# Editing a minibinder against a Corynebacterium effector-binding domain protein

The starting design was a helical minibinder of 63 residues, which laid its second and third helices against the target, a bacterial transcription activator effector binding domain-containing protein from Corynebacterium. Every structure and every effect on binding reported here was computed, not measured.

Target sequence: MNQITLPAHSTLVAHDTVGPDALREFFDHYYPLLHEFTESVGVLPQAARAYYFSPPGEAFDIAAGFVIADEDLDLIAPLIDDIGDGHVSLKRFEEIEAVVKRVTCAYSDLGAQWDEFAAATEADGHAVDRLLIEEYVTMGDDQDAPVTNLFIPLTRPQ

Starting design: MSRAARLIEEVLEEAGGDLSLFVKGFAQLLREMRKDGSFSPEEIEEAFEIYRDIVRYVKRLNQ

Backbone model:
């Protein structure tokens, strides 16, 4: 298991509870909307992440969006309500210790990767019953599958 | 007028009433102010107070 410290950070997110069949539509709607916003205000995102707050089930409690540098938070805060949706906010995430697995696979294969990673983490003596994080490193193209970092917290998140 | 206010006024003039251009110009100004190192935390906070007031004002004009 590769263990890291994930620093405290803030993420501009869309947050909702969606069923498995609506998850792709959620990403397809909100990532372009949030990306266009960051471009319109001249802010360069530090990372693209999704945060899953509930265990796997019939629905996902998900926040997804872009990590914003601390020095840019006061710039964008007065503009959040203008993004035109009641689901968008800035969320603060405290520093955590986590195990990380970097995978190269189609997004449709992330479920299997998560199952393997969670099982290995539990076999190593750690609970997998809290926040799960995906970080989208590359989006892939016709020739290369996307690269995604998967994080499982070892400390309790807020 | 403070030096923060003077610099922001220049950004506002260059933006010509366009909120997106003003925000982009202010973001660049803020990065330069922080890199400069001669601006106190109080001056940076004053800049954000002015920025928030201008954003609120421009949004009302575009309503």
């Amino acid at each position: 298991m590769n263990q890291i410290t994930l620093p405290a950070h803030s993420t501009l997110v869309a947050h909702d509870t969606v069923g498995p069949d609506a998850l792709r539509e959620f990403f397809d709607h909100y990532y372009p909307l949030l990306h266009e916003f960051t471009e319109s205000v001249g802010v360069l995102p530090q990372a693209a992440r999704a945060y899953y707050f509930s265990p796997p089930g019939e629905a996902f409690d998900i926040a997804a969006g872009f990590v914003i540098a601390d020095e840019d938070l006061d710039l964008i805060a007065p503009l959040i309500d203008d993004i035109g949706d009641g689901h968008v906010s800035l969320k603060r995430f405290e520093e955590i210790e986590a195990v990380v697995k970097r995978v190269t696979c189609a997004y449709s294969d992330l479920g299997a990767q998560w199952d393997e990673f969670a099982a290995a983490t539990e076999a190593d003596g750690h609970a997998v019953d809290r926040l799960l994080i995906e970080e989208y490193v590359t989006m892939g193209d016709d020739q290369d599958a996307p690269v995604t970092n998967l994080f499982i917290p070892l400390t309790r998140p807020q | 007028m403070s030096r923060a206010a003077r610099l922001i006024e220049e950004v506002l003039e260059e933006a010509g009433g366009d909120l997106s251009l003003f925000v982009k110009g202010f973001a660049q100004l803020l990065r330069e102010m922080r890199k400069d190192g001669s601006f106190s935390p109080e001056e940076i906070e004053e800049a954000f107070e002015i920025y928030r007031d201008i954003v609120r004002y421009v949004k009302r004009l575009n309503q």

On binder helix 2, Val23 rested against target Val41, Leu75 and Leu79, while Phe26 and Ala27 also met target Leu75. Binder Ser20 and Lys24 hydrogen-bonded to the backbone of target Ser40 and Glu39, respectively. On binder helix 3, Phe48, Tyr51, Val55 and Lys59 followed the target helix from Asp74 to Asp82.

Each mutant was made from, and compared with, the best design so far, called the incumbent. Its edits were carried forward only if it replaced that design.

## 1. Lys24Pro and Ser38Asp

Binder Lys24 bonded to the backbone of target Glu39 and lay along target Ser40, Val41 and Gly42. Ser38, in a binder loop, had no lasting target contact. Predicted affinity came out about level, and the starting design stayed the incumbent.

Pro24 only grazed target Ser40 and Val41, and Asp38 found no partner. Binder Ser20 lost its hydrogen bond while Arg31 gained one to the backbone of target Gly42, so losses and gains may have cancelled.

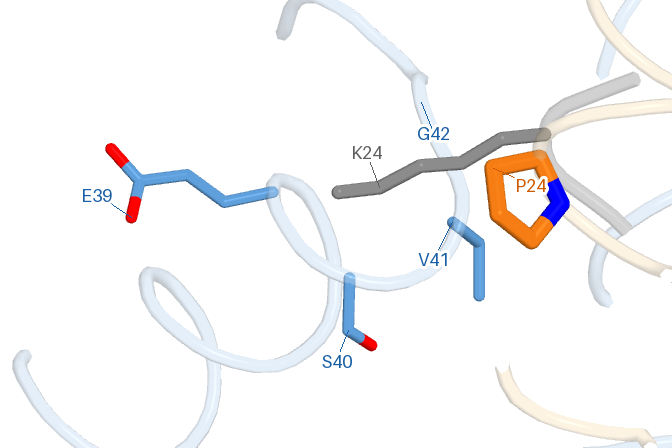
Lys24Pro beside target Glu39, Ser40, Val41 and Gly42, with the old side chain in gray, the new one in orange and target residues in blue. These views use one predicted model apiece and draw its polar contacts as dashes; the text goes by what most predictions agree on, which may be fewer bonds.

## 2. Phe48Gln

Phe48, on binder helix 3, leaned against target Asp74. As a result of Phe48Gln, predicted affinity rose, and the mutant became the incumbent.

Gln48 only brushed target Asp74, but the binder shifted. Its Leu30 replaced Phe26 against target Leu75, and its Arg31 met target Glu71 and formed a salt bridge with target Asp72. A flexible amide probably suited this acidic patch better than an aromatic ring.

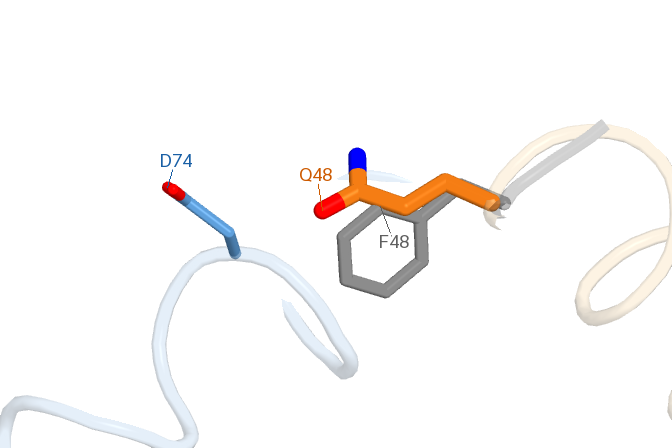
Phe48Gln beside target Asp74, with the old binder overlaid on the new pose.

## 3. Lys59Leu

Lys59, late in binder helix 3, hydrogen-bonded to the backbone of target Asp82. The Lys59Leu change hurt predicted binding severely and was dropped.

The mutant could not be placed reliably on the target. A leucine side chain offers neither a hydrogen-bond donor nor a positive charge, and either may have mattered beside an aspartate.

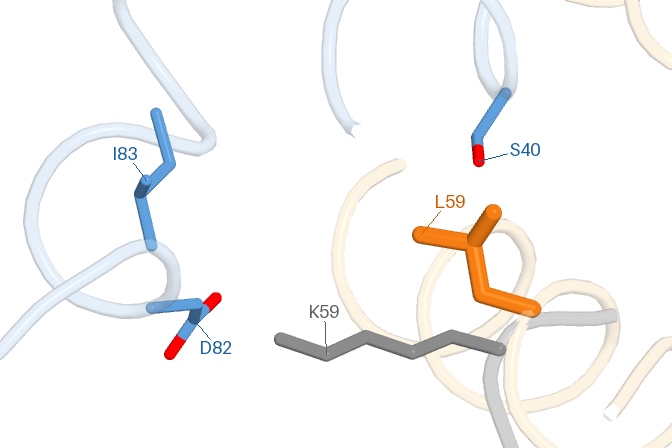
Lys59Leu near target Ser40, Asp82 and Ile83.

## 4. Arg34Met and Arg56Ala

Arg34, on binder helix 2, formed a salt bridge with target Asp74. Arg56, on helix 3, formed another with target Asp82 and touched target Leu79. With both edits, the binder was expected to bind far less avidly, so the incumbent stood.

No dependable pose emerged. Removing two salt bridges was the likely cause, though the cost of each edit could not be separated.

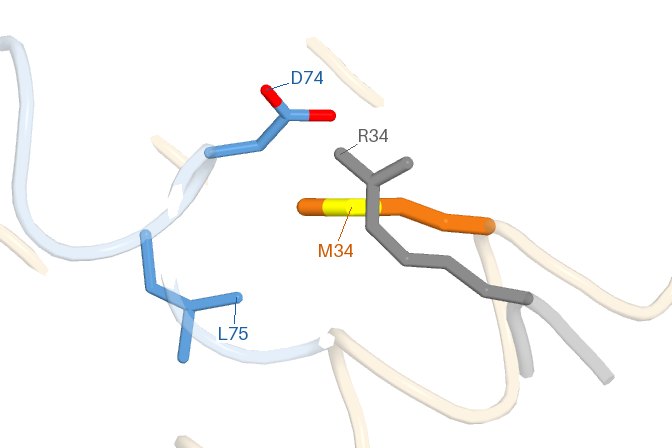
Arg34Met beside target Asp74 and Leu75.

## 5. Val55Phe

Val55, on binder helix 3, sat against target Val41 and Leu79. In silico, Val55Phe lowered affinity sharply, and it was discarded.

The binder's placement became uncertain. The ring was probably too large for a hydrophobic space that accommodated valine.

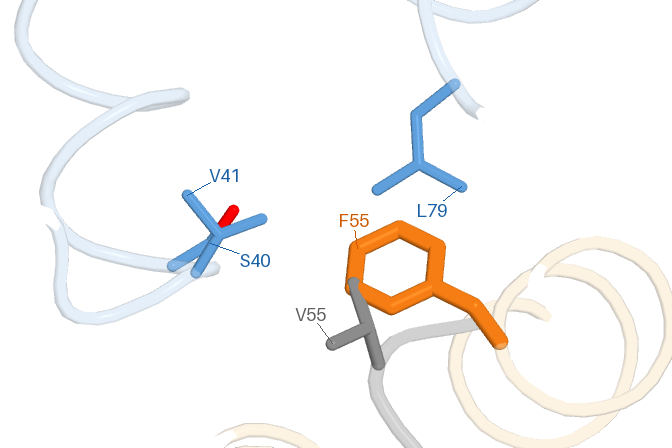
Val55Phe near target Ser40, Val41 and Leu79.

## 6. Gln48Asn and Tyr51Asn

On binder helix 3, Gln48 skimmed target Asp74, while Tyr51 covered target Leu75 and hydrogen-bonded to the backbone of target Val41. This mutant showed a large loss of predicted affinity and was set aside.

Modelling gave no trustworthy complex. Asparagine probably lacked tyrosine's reach and hydrophobic surface, but shortening residue 48 may also have contributed.

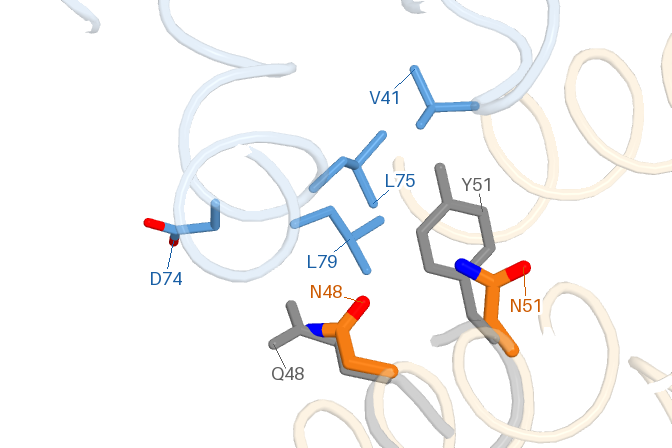
Tyr51Asn and Gln48Asn, overlaid on the earlier design's pose, near target Val41, Asp74, Leu75 and Leu79.

## 7. Arg52Val and Ile54Ala

On binder helix 3, Arg52 lay over target Pro78 and Leu79, whereas Ile54 had no regular target partner. As a result of these edits, computed affinity increased, and both joined Phe48Gln in the incumbent.

Val52 kept the same partners, Ala54 stayed off the interface, and Gln48 gained a hydrogen bond to the backbone of target Asp74. Valine plausibly matched the nonpolar surface better than arginine, although neither edit could be credited alone.

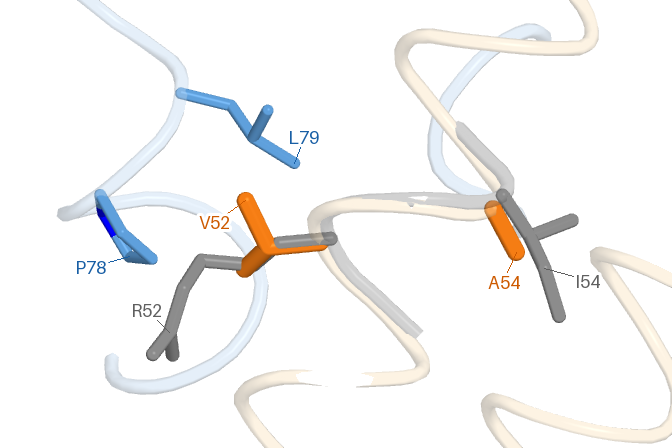
Arg52Val and Ile54Ala, shown with target Pro78 and Leu79.

## 8. Gln48Glu and Tyr51Phe

Binder Gln48 and Tyr51 hydrogen-bonded to the backbone of target Asp74 and Val41, respectively. With these edits, the binder was predicted to bind less avidly, and neither was kept.

Both bonds disappeared. Phe51 lay against target Val41 and Leu75, while Glu48 brought a negative charge close to target Asp74. Repulsion, the missing donors or both could have explained the decline.

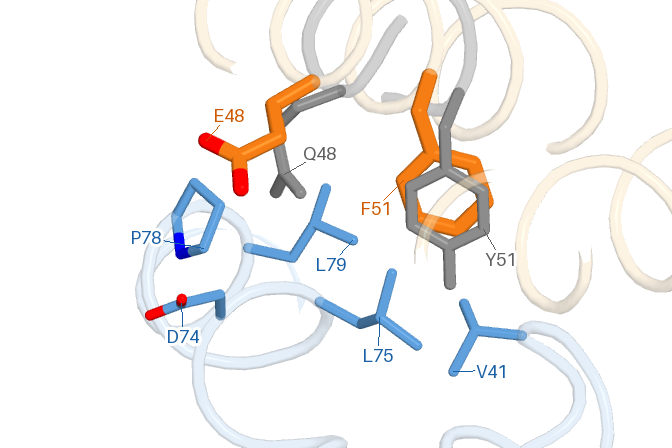
Tyr51Phe and Gln48Glu near target Val41, Asp74, Leu75, Pro78 and Leu79.

## 9. Arg34Tyr

Binder Arg34 rested on target Asp74 and paired with its charge. In silico, Arg34Tyr cut affinity heavily, leaving the incumbent in place.

No convincing binding arrangement was found. Tyrosine could not form the salt bridge, and its rigid ring may have fitted poorly where arginine could bend.

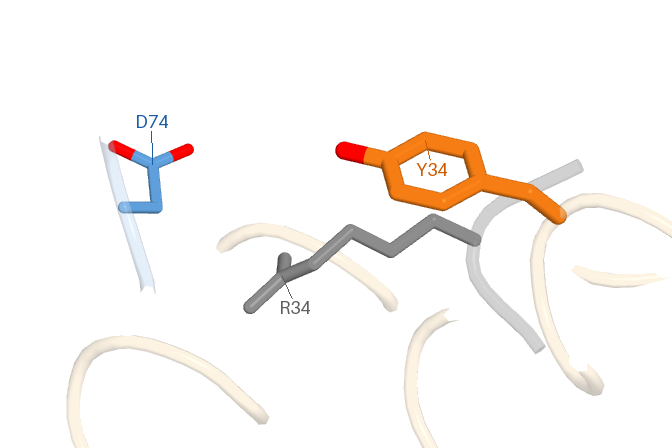
Arg34Tyr beside target Asp74.

## 10. Lys24Ile and Gln48Val

In the incumbent, Lys24 formed a salt bridge with target Glu39, and Gln48 bonded to the backbone of target Asp74. In silico, the pair of edits weakened affinity greatly and was rejected.

Ile24 touched target Val41 and Val48 touched target Asp74, so simple packing replaced both polar interactions. Binder Arg31 and Arg34 also lost packing against target Glu71 and Asp74. A nonpolar group beside the aspartate may have been costly, but the edits were not separated.

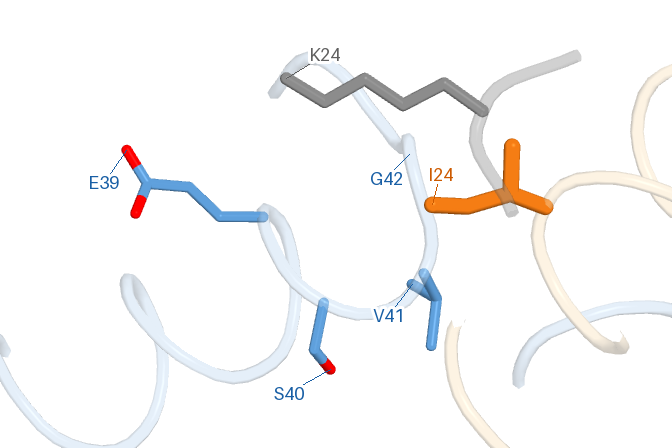
Lys24Ile near target Glu39, Ser40, Val41 and Gly42.

## 11. Arg31Val

Arg31, on binder helix 2, hydrogen-bonded to the backbone of target Gly42, lay against target Glu71 and formed a salt bridge with target Asp72. The Arg31Val mutant suffered a steep fall in predicted affinity and went no further.

Its position on the target was unresolved. Short, uncharged valine presumably could not link the target's loop and helix as arginine had.

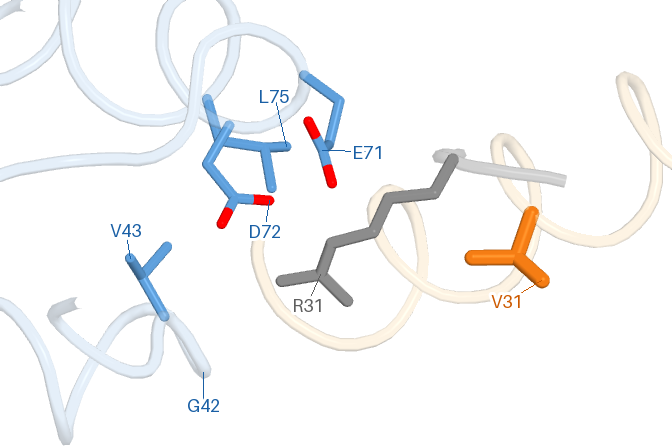
Arg31Val near target Gly42, Val43, Glu71, Asp72 and Leu75.

## 12. Arg34Glu

Binder Arg34 was the salt-bridge partner of target Asp74. As a result of Arg34Glu, modelled affinity declined, and arginine was retained.

Glu34 faced the like charge of target Asp74, and binder Gln48 lost its bond to that residue's backbone. Repulsion was a likely factor. Yet this reversal cost less than neutral tyrosine had, suggesting that shape mattered as well as charge.

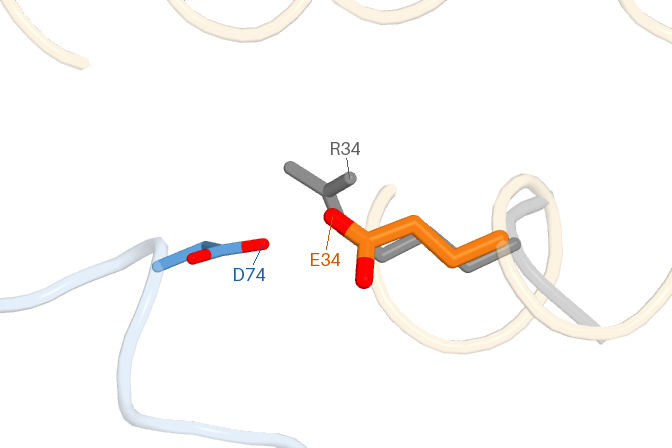
Arg34Glu beside target Asp74.

## 13. Val23Trp

Val23, on binder helix 2, made a hydrophobic contact with target Val41. The Val23Trp change badly damaged predicted binding and was not adopted.

The complex could not be modelled with confidence. The bulky indole may have kept helix 2 from lying close to the target.

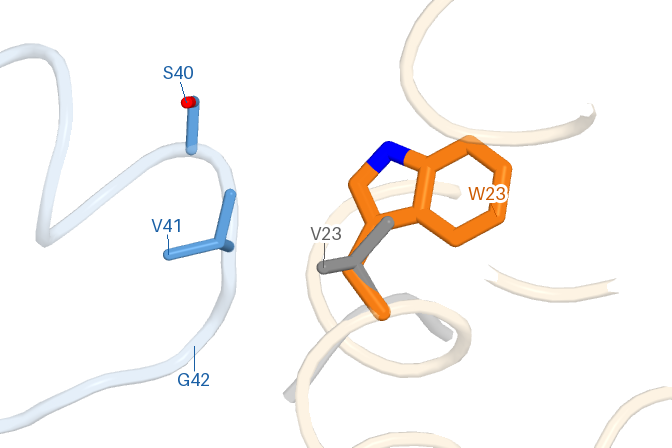
Val23Trp near target Ser40, Val41 and Gly42.

## 14. Val55Met

Binder Val55 nestled against target Val41 and Leu79. With Val55Met, the binder was expected to hold the target much less tightly, so valine stayed.

Met55 reached the same partners. Binder Val52 lost target Leu79 and Arg31 lost target Glu71, but Gln48 and Lys59 gained contacts, leaving the size of the drop poorly explained. Together with Val55Phe, the result suggested limited room at this position.

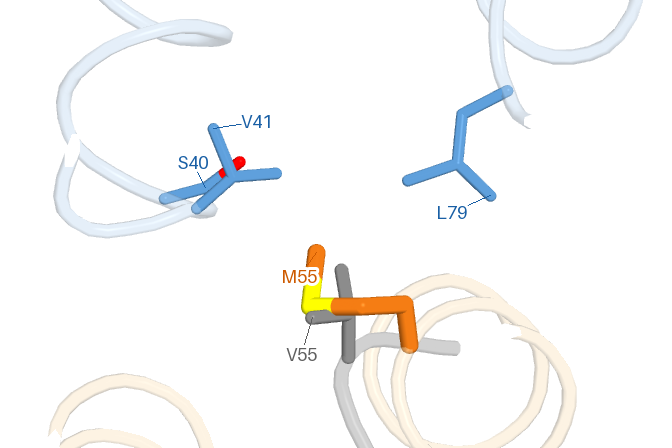
Val55Met near target Ser40, Val41 and Leu79.

## 15. Ala27Tyr and Lys59Met

Binder Ala27 lightly touched target Val41, Gly42 and Leu75, and Lys59 by now only just reached target Ser40 and Asp82. In silico, these edits reduced affinity drastically, and the incumbent held.

No credible pose resulted. Tyrosine may have crowded the interface, but Lys59Leu had been very costly alone in an earlier incumbent, so removing the lysine might have been enough.

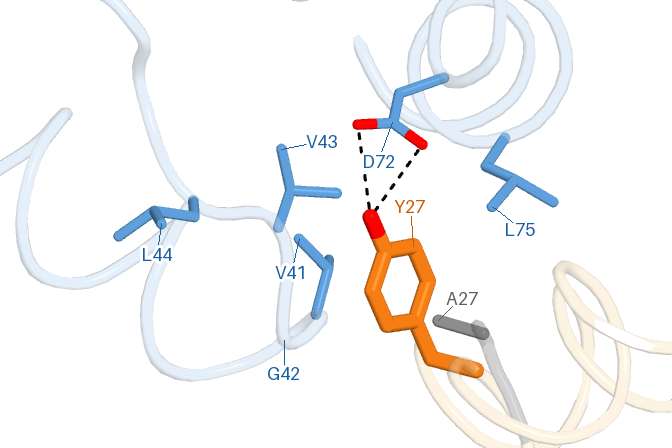
Ala27Tyr near target Val41, Gly42, Val43, Leu44, Asp72 and Leu75.

## 16. Gln48His and Val52Pro

Binder Gln48 bonded to the backbone of target Asp74, and Val52 covered target Pro78 and Leu79. The mutant's predicted affinity was far lower, and both edits were dropped.

His48 hydrogen-bonded to target Asp74, but Pro52 scarcely reached target Pro78. The binder moved, separating its Leu30 from target Leu75 and its Arg31 from target Gly42 and Glu71. Proline may have distorted helix 3, though histidine's share was unknown.

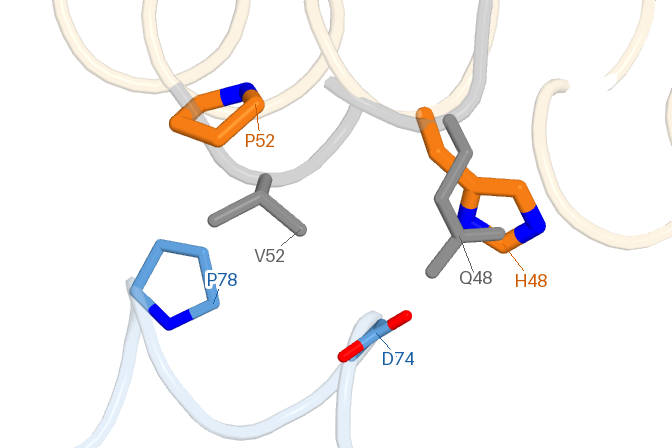
Gln48His and Val52Pro near target Asp74 and Pro78, with the old binder overlaid on the new pose.

## 17. Lys24Pro

Binder Lys24 paired with the charge of target Glu39. As a result of Lys24Pro, predicted affinity neither rose nor fell appreciably, and the incumbent was unchanged.

Pro24 made no persistent target contact, while binder Arg31 gained packing on target Leu75 and Tyr51 on target Leu79. The salt bridge seemed dispensable, or was offset by this packing.

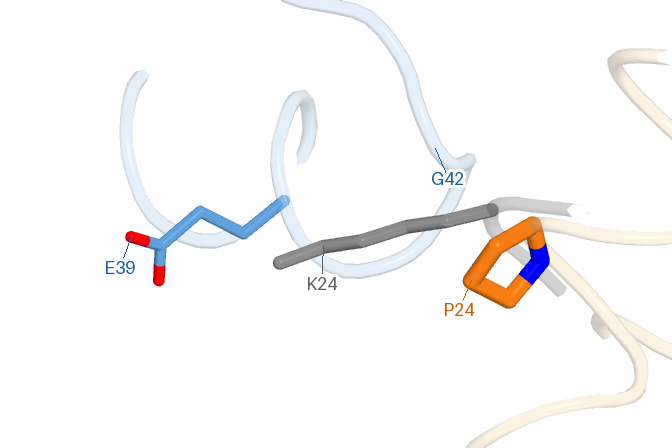
Lys24Pro near target Glu39 and Gly42.

## 18. Tyr51Leu

Binder Tyr51 lay on target Leu75 and bonded to the backbone of target Val41. The Tyr51Leu change strongly impaired predicted binding and was discarded.

Leu51 kept the contact with target Leu75 but not the hydrogen bond. Binder Val23, Gln48 and Arg56 also lost interactions, while Lys24 and Ala27 gained some. Leucine was probably too short to span the site as tyrosine had.

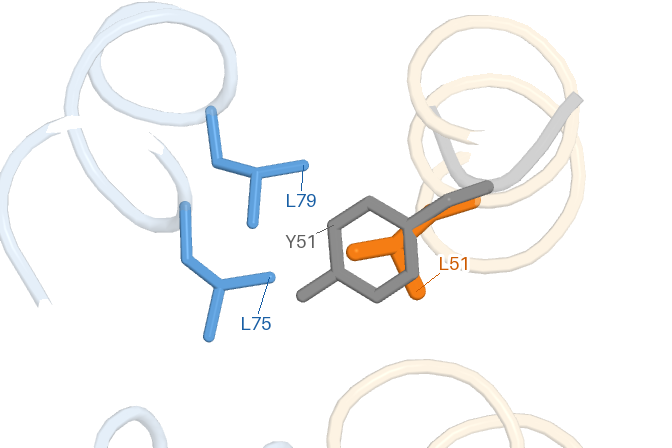
Tyr51Leu near target Leu75 and Leu79, with the old binder overlaid on the new pose.

## 19. Phe26Val

Phe26, on binder helix 2, no longer made any sustained contact with the target. With Phe26Val, the binder was predicted to bind more avidly, and the mutant became the incumbent.

Val26 also stayed clear of the target. Binder Ala27 and Arg31 settled onto target Leu75, and Lys24 onto target Ser40, while the losses included the bond from Tyr51 to target Val41. The effect was presumably indirect, perhaps through repacking of the binder's helices, but the contacts did not establish why.

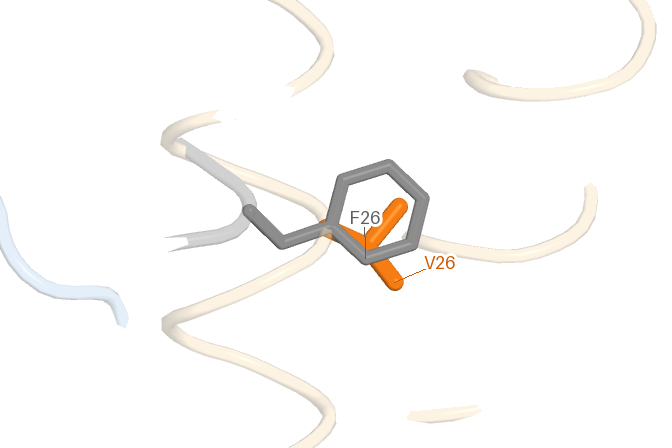
Phe26Val, with no target residue near enough to be drawn.

## The best design

The best design carried Phe26Val, Phe48Gln, Arg52Val and Ile54Ala. Its predicted binding was far better than that of the start, and its interface was modelled with confidence.

Final design: MSRAARLIEEVLEEAGGDLSLFVKGVAQLLREMRKDGSFSPEEIEEAQEIYVDAVRYVKRLNQ

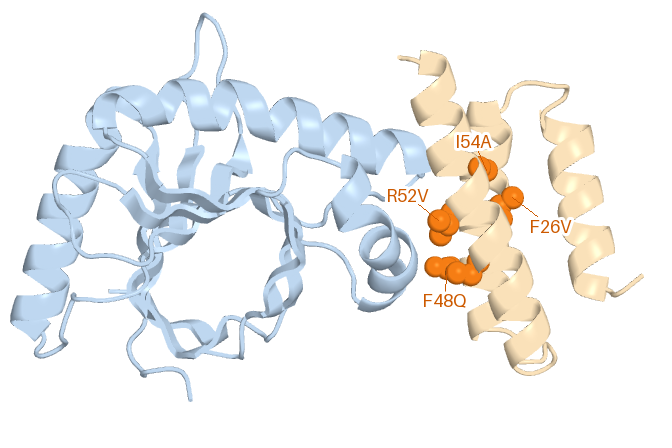
The whole final complex, with the target in pale blue, the binder in pale orange and side chains that differ from the start as orange spheres.

## What this target wants from a binder

The predictions favored close hydrophobic packing over target Val41, Leu75, Pro78 and Leu79, supplied by binder Val23, Ala27, Leu30, Val52 and Val55. Binder position 51 did best as tyrosine, which in the final design spanned target Val41, Leu75 and Leu79 and hydrogen-bonded to the backbone of that same Leu75.

Around this patch, they favored long, positive side chains and hydrogen-bond donors. Binder Arg31, Arg34, Lys35 and Arg56 paired with target Asp72, Asp74, Glu71 and Asp82, respectively, while binder Gln48 and Lys59 bonded to the backbone of target Asp74 and Asp82. Single edits directly supported Arg31, Arg34, Gln48 and Lys59. Off the interface, valine was preferred to phenylalanine at binder position 26.

The predictions argued against enlarging binder Val23 or Val55, shortening Tyr51, removing the charge at 31, 34 or 59, and placing an acidic side chain beside target Asp74.